# Nanobody mutants against the DUF1488 family protein from Alphaproteobacteria bacterium

The target is a DUF1488 family protein from Alphaproteobacteria bacterium, possibly one domain of it: MPLIATSRPPTPVSLGVGCWMAVRGTRPAEFIWVVATREALEQLDASELPDKHSAVFKQYRTKIENAASAKFDSEGLDPEDGRYDGRPVLMVRSDDLTHTVNP

The starting binder is a nanobody, numbered sequentially along the chain shown: QVQLVESGGRLVQTGGSLRLSCAASGDIDLVFAMGWFRQAPGKEREFVAAINLSSGSTYYADSVAGRFTISRDNAKNTVALQMNSLKPEDTAIYYCAADDDPKLRSDAAYWGQGTQVTVSS

Backbone model:
């Protein structure tokens, strides 16, 4: 997997819920901000409450991180997804999750 | 698992200088921030300085700003703390710390064993 999970709890952001992931084998170590969109989180769990999005992220974290790693490997980073704390963003959208069904 | 090994602590006189070093090994892809905390006898461990290894940004406690400089050593995965204008109040065990988060906090994931710095009056 080109991306490695970090240990901190996910952080709510305006576009969804995010966490850091490390890029394997980079020197100095490089980190990207991975965001599961609100729409992706709602697809994973039909809960209508926005304040549950962090809990949904935590519940499906491995699935989200696997989708992020696959997207990074196949598509790379999209400059249109912006930056967070000076680092690139990788958005995990609803359609990024349809190919990696893992309960 | 990240292992941190500090070195360089010793006895120096007030006004002197000292350079501490910390080497990281193991899962170094996860080292986002590195830095230093210190603990004097009978006191809580306090933040000293940190560097974000991805951005190069540095942070300092107010008590050491202008006197201490954190830097990445030319050796890979090593940080150094240059301590100038040392005061008796700087006497403490200095701990290297690292985390997989851009901000280094007191609950950081990885800690060294500590190195003693003693500043005589």
């Amino acid at each position: 997997m080109p991306l490695i999970a970090t240990s901190r709890p996910p952080t709510p952001v305006s576009l969804g819920v995010g966490c850091w992931m490390a890029v394997r084998g980079t020197r100095p170590a490089e980190f990207i901000w991975v965001v599961a969109t609100r729409e992706a989180l709602e697809q994973l769990d039909a809960s209508e409450l926005p304040d549950k999005h962090s809990a949904v992220f935590k519940q499906y974290r491995t699935k989200i991180e696997n989708a992020a790693s696959a997207k990074f490997d196949s598509e790379g980073l999209d400059p249109e997804d912006g930056r967070y704390d000076g680092r690139p963003v990788l958005m995990v959208r609803s359609d990024d999750l349809t190919h990696t069904v893992n309960p | 698992q990240v292992q941190l090994v500090e070195s360089g602590g010793r006895l120096v006189q007030t006004g002197g200088s000292l350079r501490l070093s910390c080497a990281a090994s193991g899962d170094i892809d996860l080292v986002f921030a590195m830095g230093w905390f210190r603990q004097a006898p009978g006191k809580e461990r306090e933040f000293v300085a940190a560097i974000n290894l991805s951005s190069g940004s540095t942070y300092y406690a107010d008590s050491v700003a202008g006197r201490f400089t954190i830097s990445r050593d030319n050796a890979k995965n090593t940080v150094a703390l240059q301590m100038n204008s040392l005061k008796p109040e700087d006497t403490a065990i200095y701990y290297c710390a690292a985390d997989d988060d851009p901000k280094l906090r007191s609950d950081a994931a990885y800690w060294g064993q500590g190195t003693q710095v003693t500043v005589s009056s």

Every structure and every binding effect described here is computed; nothing has been measured.

## 1. L53W

This mutant changes Leu53, in the binder's CDR2, to tryptophan. L53W likely favors complex formation, by a plain predicted margin. Leu53 makes only glancing contact with the target's Pro28, while Trp53 packs against the target's Ala29. The probable reason is size: a large aromatic side chain covers more of this small, nonpolar patch than leucine does. The edit is kept, and the current lead now carries Trp53.

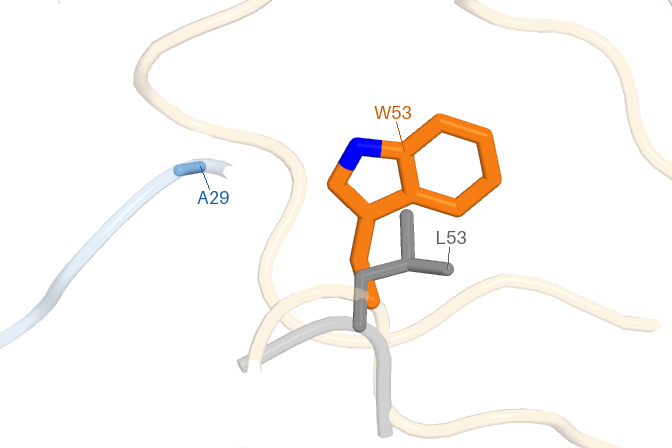
Close-up of L53W, with the old side chain in gray, the new one in orange and the target's Ala29 in blue. Each close-up shows one of several predicted models, with close polar atoms joined by dashes; only those that persist from model to model count as bonds in the text.

## 2. F32Y

Here Phe32, in CDR1 of the binder, becomes tyrosine. F32Y is predicted to yield a binder that, compared to the current lead, grips the target far less firmly. Phe32 packs against two aromatic target residues, Trp20 and Phe31. The model cannot place Tyr32 reliably, so its new contacts are unknown. The two side chains differ only by a hydroxyl group, which suggests that added polarity is poorly tolerated between these aromatic neighbors. The edit is dropped and Phe32 stays.

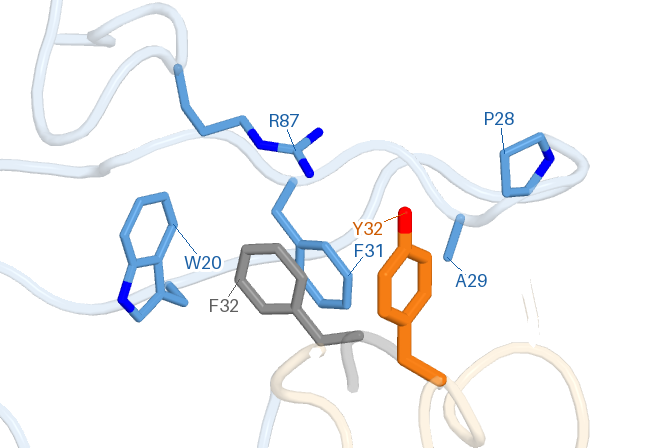
Close-up of F32Y with target residues Trp20, Pro28, Ala29, Phe31 and Arg87.

## 3. D100P and P102S

Two CDR3 edits come together: Asp100 to proline and Pro102 to serine. Variant D100P plus P102S, scored against the target: a large predicted loss in affinity. In the current lead, Asp100 packs against the target's Thr6 and Ser7 and hydrogen-bonds to Ser7, including its backbone. Pro102 packs against the target's Trp20. Neither replacement has a dependable modelled position. Proline's side chain cannot hydrogen-bond and serine offers less nonpolar surface, so either edit could plausibly do harm, and the pair does not show which matters more. Both are dropped.

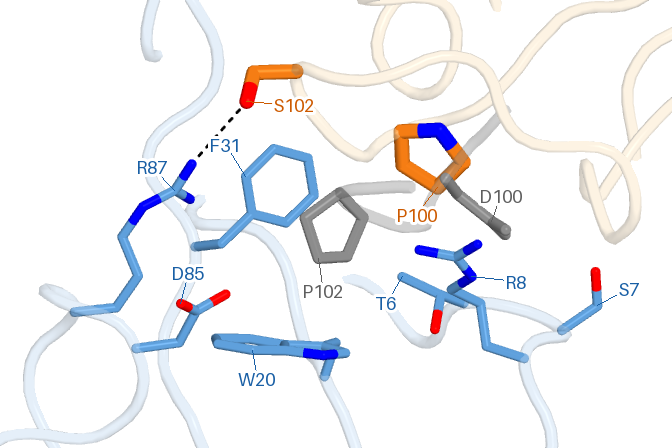
Close-up of D100P and P102S with target residues Thr6, Ser7, Arg8, Trp20, Phe31, Asp85 and Arg87.

## 4. N52F and D100T

This mutant pairs Asn52 to phenylalanine, in CDR2, with Asp100 to threonine, in CDR3. Assessed together, N52F and D100T give a binder that is predicted to underperform the current lead by a wide margin. Asn52 has no steady contact with the target, whereas Asp100 holds Ser7 through hydrogen bonds. The modelled pose of the mutant is too uncertain to show what Phe52 or Thr100 touches. Threonine is polar but lacks aspartate's negative charge, which may be part of the problem, though the share owed to Phe52 is unknown. The current lead is unchanged.

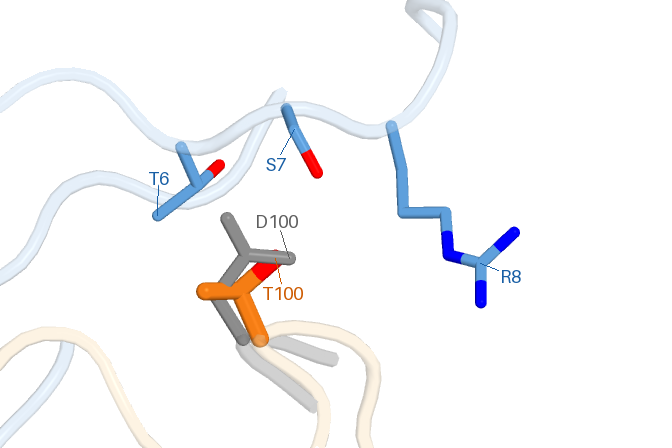
Close-up of D100T, laid onto the earlier design's pose, with target residues Thr6, Ser7 and Arg8.

## 5. F32H

Phe32 in CDR1 is edited again, this time to histidine. Within the binder, the F32H change is predicted to decrease affinity for the target, a plain loss. His32 still packs against the target's Trp20 and Phe31, just as Phe32 does. What disappears is a neighbor's contact: the binder's Leu30 no longer packs against the target's Ile4. Histidine is aromatic but more polar than phenylalanine, so it probably suits this nonpolar site less well even while touching the same residues. Phe32 is retained.

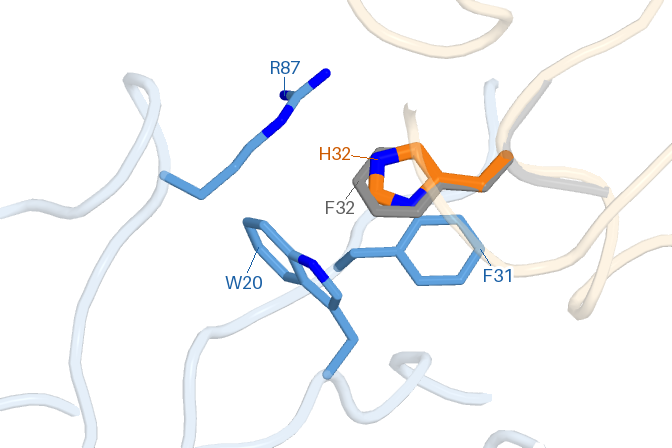
Close-up of F32H with target residues Trp20, Phe31 and Arg87.

## 6. I28R and V31W

Both edits fall in CDR1: Ile28 to arginine and Val31 to tryptophan. Grafting I28R and V31W onto the current lead is expected to loosen its grip on the target severely. Ile28 packs against the target's Arg27, and Val31 only brushes Ala29 and Phe31. No reliable position emerges for either new side chain. An arginine at 28 would bring positive charge toward a positively charged target residue, a likely source of trouble, but the effect of Trp31 cannot be separated from it. Neither edit is carried forward.

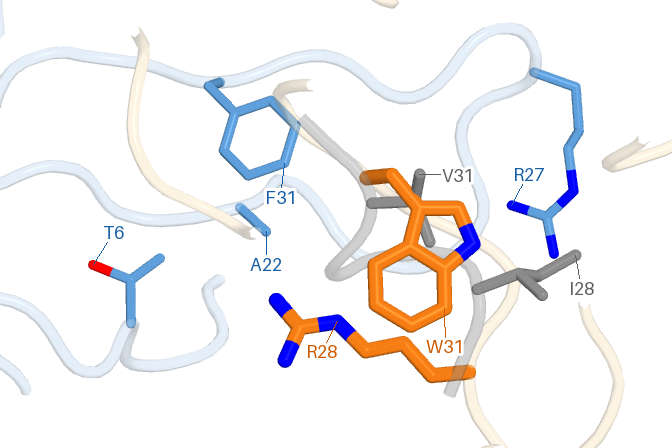
Close-up of I28R and V31W, laid onto the earlier design's pose, with target residues Thr6, Ala22, Arg27 and Phe31.

## 7. V31I and S54P

Val31 in CDR1 becomes isoleucine, and Ser54 in CDR2 becomes proline. Together, V31I and S54P likely favor complex formation, with a plain predicted gain. Ile31 keeps the same light contact with the target's Ala29 and Phe31 that Val31 has. The clearer change is at 54: Ser54 hydrogen-bonds to Arg87 and to the backbone of Ala29, while Pro54 gives up those bonds and packs against Ala29 and Phe31. Nonpolar contact may simply suit this patch better than the lost polar ones, though the pair leaves the credit undivided. Both edits are kept, so the current lead now has Ile31, Trp53 and Pro54.

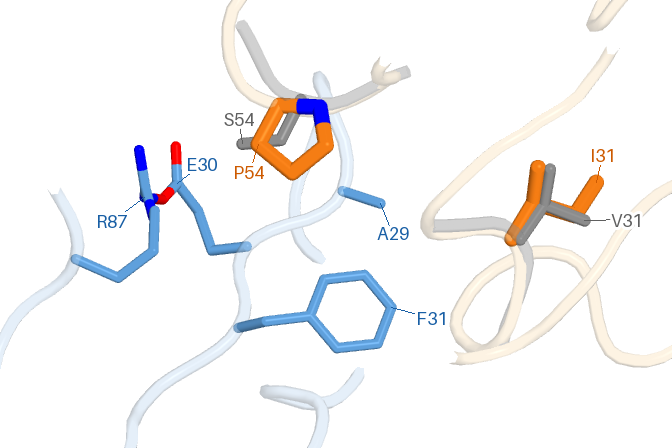
Close-up of S54P and V31I with target residues Ala29, Glu30, Phe31 and Arg87.

## 8. L30F and F32L

Two CDR1 residues change in this mutant: Leu30 to phenylalanine and Phe32 to leucine. The pair is predicted to yield a binder that, compared to the current lead, grips the target far less firmly. Leu30 packs against the target's Ile4, and Phe32 against Trp20 and Phe31. The new side chains cannot be placed with confidence. Total nonpolar character is largely preserved, so the result hints that the position of the aromatic ring matters as well as its presence. Which edit costs more remains open, and both are dropped.

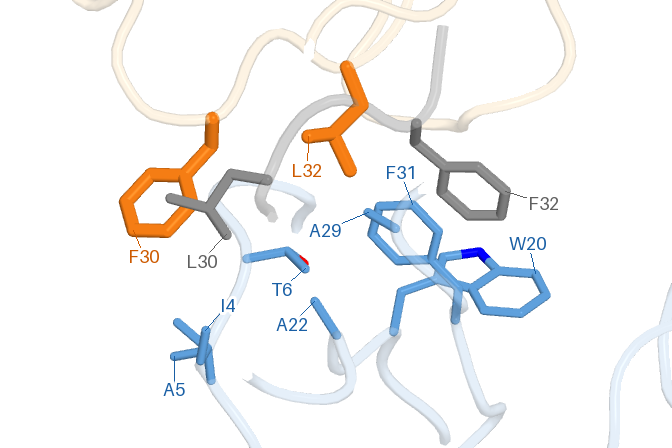
Close-up of L30F and F32L with target residues Ile4, Ala5, Thr6, Trp20, Ala22, Ala29 and Phe31.

## 9. D29Y and P102Y

Asp29 in CDR1 and Pro102 in CDR3 both become tyrosine. Variant D29Y plus P102Y, scored against the target: a large predicted loss in affinity. Asp29 is a busy residue, forming a salt bridge with the target's Arg27, hydrogen-bonding to the backbone of Gly25, and packing against Ile4 and Arg24. Pro102 packs against Trp20. The contacts of the two tyrosines cannot be read from the uncertain model. Tyrosine carries no negative charge to pair with Arg27, a probable cost at 29, but the contribution of Tyr102 is not isolated. The current lead stands.

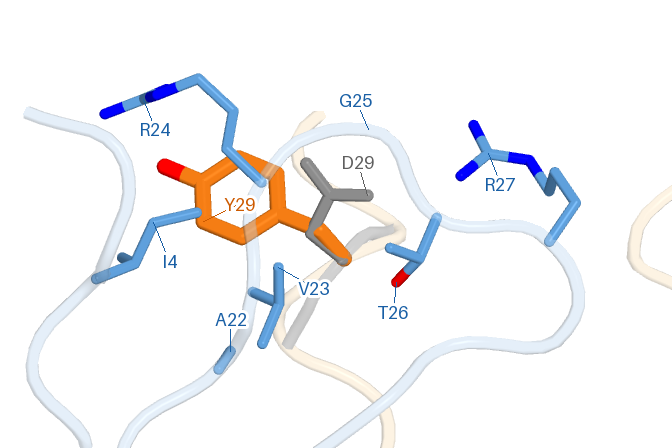
Close-up of D29Y, laid onto the earlier design's pose, with target residues Ile4, Ala22, Val23, Arg24, Gly25, Thr26 and Arg27.

## 10. D100N

Asp100, in CDR3, is changed alone to asparagine. Assessed by itself, D100N gives a binder that is predicted to underperform the current lead by a wide margin. Asp100 contacts the target's Thr6 and hydrogen-bonds to Ser7, side chain and backbone alike. Asn100 has no trustworthy modelled position. Because asparagine is nearly the same size and still polar, the loss points to aspartate's negative charge as the feature that matters here. Asp100 remains.

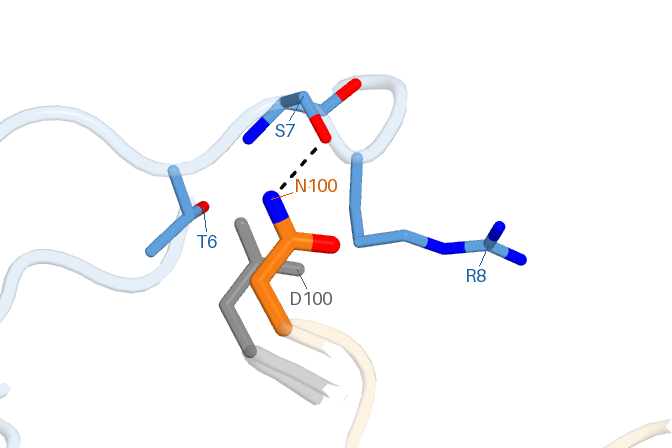
Close-up of D100N with target residues Thr6, Ser7 and Arg8.

## 11. L30S

Leu30, in CDR1, becomes serine. Within the binder, the L30S change is predicted to decrease affinity for the target greatly. Leu30 packs against the target's Ile4, one nonpolar side chain against another. Where Ser30 would sit is unclear from the model. Serine is smaller and polar, so it probably cannot replace that nonpolar contact. The edit is dropped and Leu30 stays.

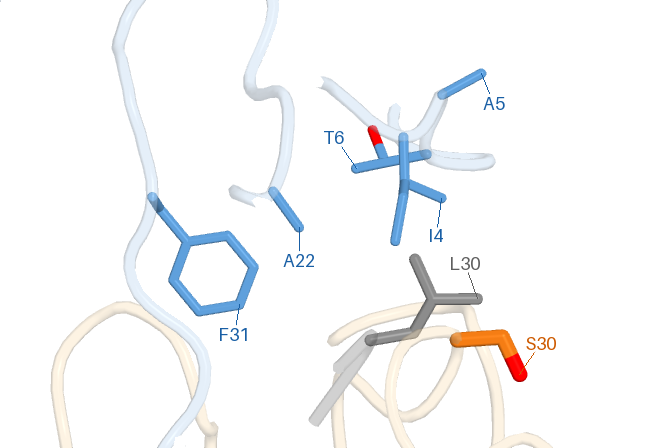
Close-up of L30S with target residues Ile4, Ala5, Thr6, Ala22 and Phe31.

## 12. D29T

Asp29, in CDR1, is changed alone to threonine. Grafting D29T onto the current lead is expected to loosen its grip on the target severely. Asp29's salt bridge with Arg27 and hydrogen bond to the Gly25 backbone both vanish, and Thr29 makes only faint contact with several target residues, among them Ile4, Gly25 and Thr26. The disturbance spreads: the binder's Leu30 loses Ile4, and Trp53 loses Ala29. Losing the negative charge opposite Arg27 is the likeliest cause. Asp29 is retained.

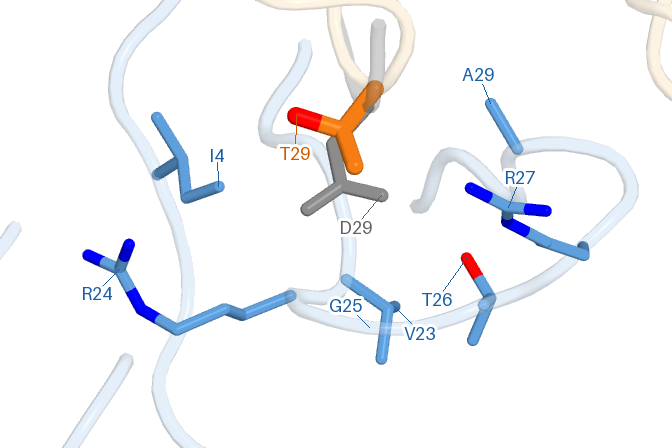
Close-up of D29T with target residues Ile4, Val23, Arg24, Gly25, Thr26, Arg27 and Ala29.

## 13. D100L and D101E

Neighboring CDR3 residues change together: Asp100 to leucine and Asp101 to glutamate. D100L with D101E likely disfavors complex formation, and the predicted loss is large. Asp100 holds Ser7 by hydrogen bonds, while Asp101 packs against the target's Arg8. The model does not settle either replacement. Glutamate keeps the negative charge but is longer; leucine loses both charge and hydrogen-bonding ability, which makes it the more obvious suspect, though the pair cannot prove it. Both aspartates stay.

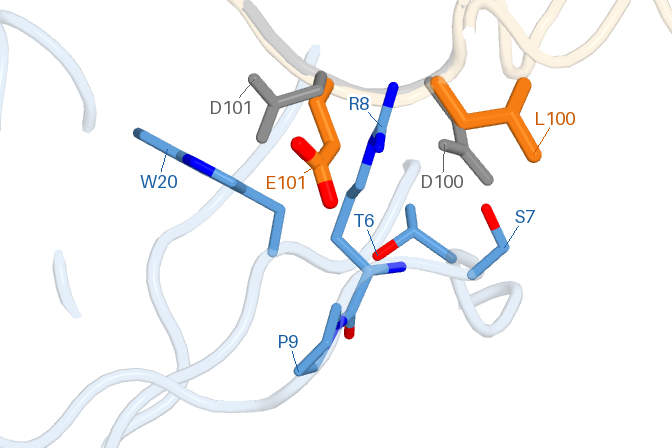
Close-up of D100L and D101E, laid onto the earlier design's pose, with target residues Thr6, Ser7, Arg8, Pro9 and Trp20.

## 14. P102W

Pro102, in CDR3, is changed alone to tryptophan. P102W is predicted to yield a binder that, compared to the current lead, grips the target far less firmly. Pro102 packs against the target's Trp20. Trp102 might be expected to stack there too, yet the model gives it no dependable placement. Its much greater bulk may not fit where compact proline does. Pro102 is kept.

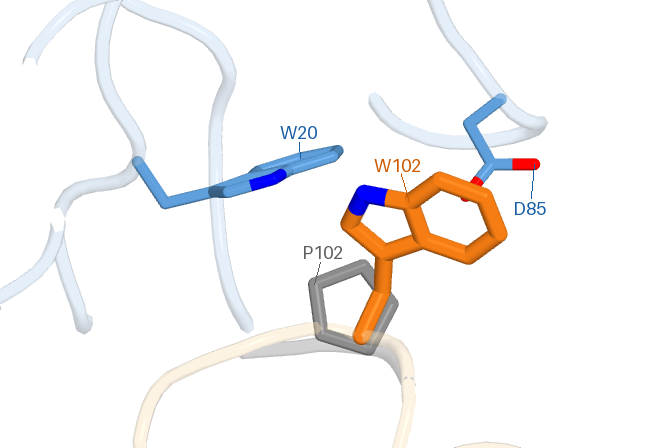
Close-up of P102W, laid onto the earlier design's pose, with target residues Trp20 and Asp85.

## 15. D100Y

Asp100 in CDR3 becomes tyrosine. Variant D100Y, scored against the target: a large predicted loss in affinity. The aspartate's hydrogen bonds to Ser7 and its packing on Thr6 have no confirmed substitute, since Tyr100 is not reliably positioned. Tyrosine can still hydrogen-bond, but it is bulky and uncharged, and either trait could account for the loss. The current lead keeps Asp100.

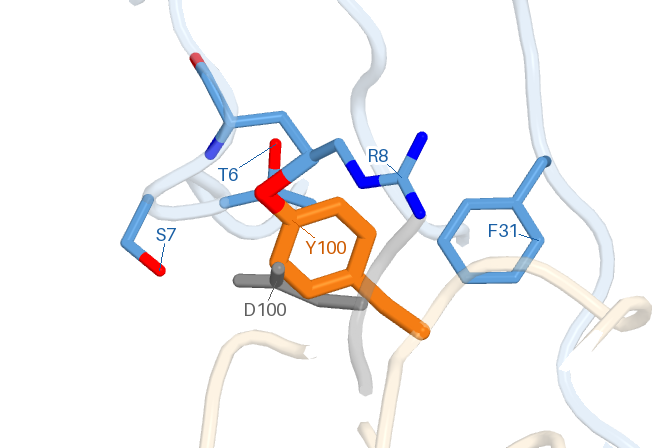
Close-up of D100Y with target residues Thr6, Ser7, Arg8 and Phe31.

## 16. F32I and P54V

Phe32 in CDR1 becomes isoleucine, and Pro54 in CDR2 becomes valine. Assessed together, F32I and P54V give a binder that is predicted to underperform the current lead by a wide margin. Phe32 packs against the target's Trp20 and Phe31, and Pro54 against Ala29 and Phe31. Neither new contact set can be trusted. Both replacements are nonpolar, so polarity is not the issue; the missing aromatic ring at 32 is a reasonable suspect, with the effect of Val54 unresolved. Both edits are dropped.

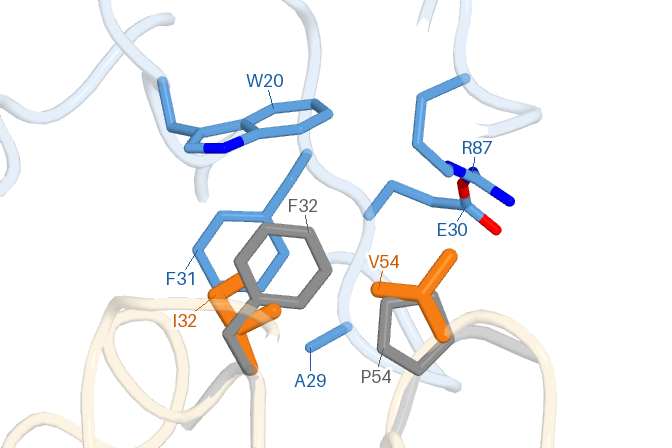
Close-up of P54V and F32I, laid onto the earlier design's pose, with target residues Trp20, Ala29, Glu30, Phe31 and Arg87.

## 17. P102E

Pro102 in CDR3 becomes glutamate. Within the binder, the P102E change is predicted to decrease affinity for the target greatly. Pro102's packing against Trp20 is nonpolar, and the model offers no firm position for Glu102. A charged side chain is probably a poor replacement beside that aromatic surface. Pro102 stays.

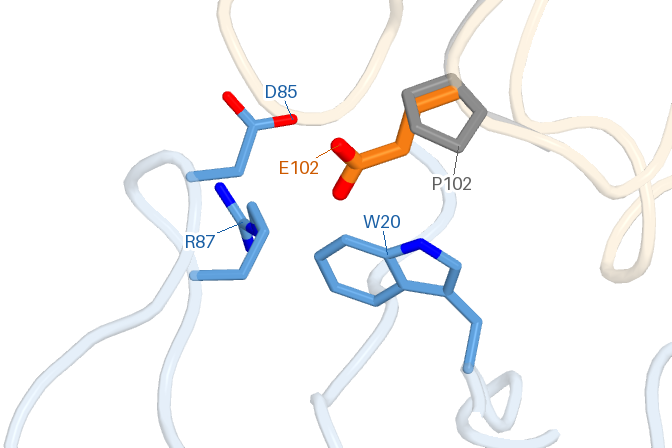
Close-up of P102E, laid onto the earlier design's pose, with target residues Trp20, Asp85 and Arg87.

## The final lead

The overall best design is the one carrying V31I, L53W and S54P, and it is predicted to bind far more strongly than the starting nanobody. In its modelled interface, Trp53 packs against the target's Pro28 and Ala29, beside Pro54 on Ala29 and Phe31.

The final sequence is: QVQLVESGGRLVQTGGSLRLSCAASGDIDLIFAMGWFRQAPGKEREFVAAINWPSGSTYYADSVAGRFTISRDNAKNTVALQMNSLKPEDTAIYYCAADDDPKLRSDAAYWGQGTQVTVSS

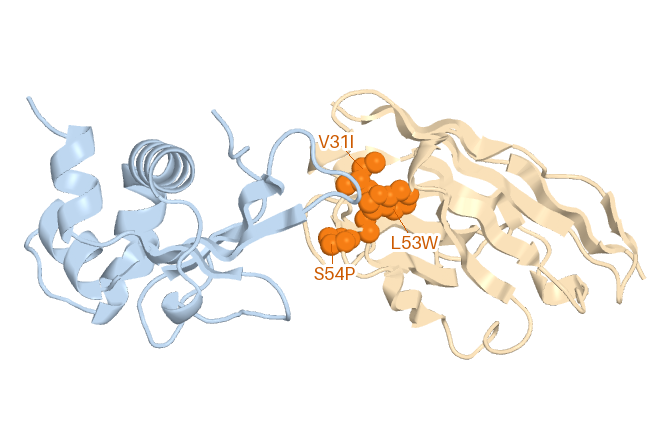
The whole final complex, with the target in pale blue, the binder in pale orange and the side chains that differ from the start as orange spheres.

## What this target wants from a binder

The predictions favor a binder that combines nonpolar contacts with well-placed negative charge. In CDR1, position 32 calls for phenylalanine against Trp20 and Phe31: tyrosine and histidine both lose alone, and leucine and isoleucine lose in pairs. Position 30 favors leucine against Ile4; serine fails alone, while phenylalanine was tried only alongside another edit.

Aspartate is favored at 29, where it meets Arg27 and the Gly25 backbone, and at 100, where it holds Ser7. Threonine at 29 fails alone, as do asparagine and tyrosine at 100. Asp99 and Asp107 also form salt bridges with the target's Arg8, and Asp101 packs against it; 99 and 107 were never edited, and 101 only in a pair.

In CDR2, tryptophan at 53 is favored on its own evidence. Proline at 54 looks useful over Ala29 and Phe31, but it arrived with V31I, so its separate value is uncertain. At 102, proline is favored against Trp20, since both bulky tryptophan and charged glutamate lose alone.

The edits to avoid are those that remove the aspartates at 29 or 100, add polarity at 30 or 32, or swap out Pro102. Added positive charge near the target's Arg27 also looks risky, though that was tested only in combination.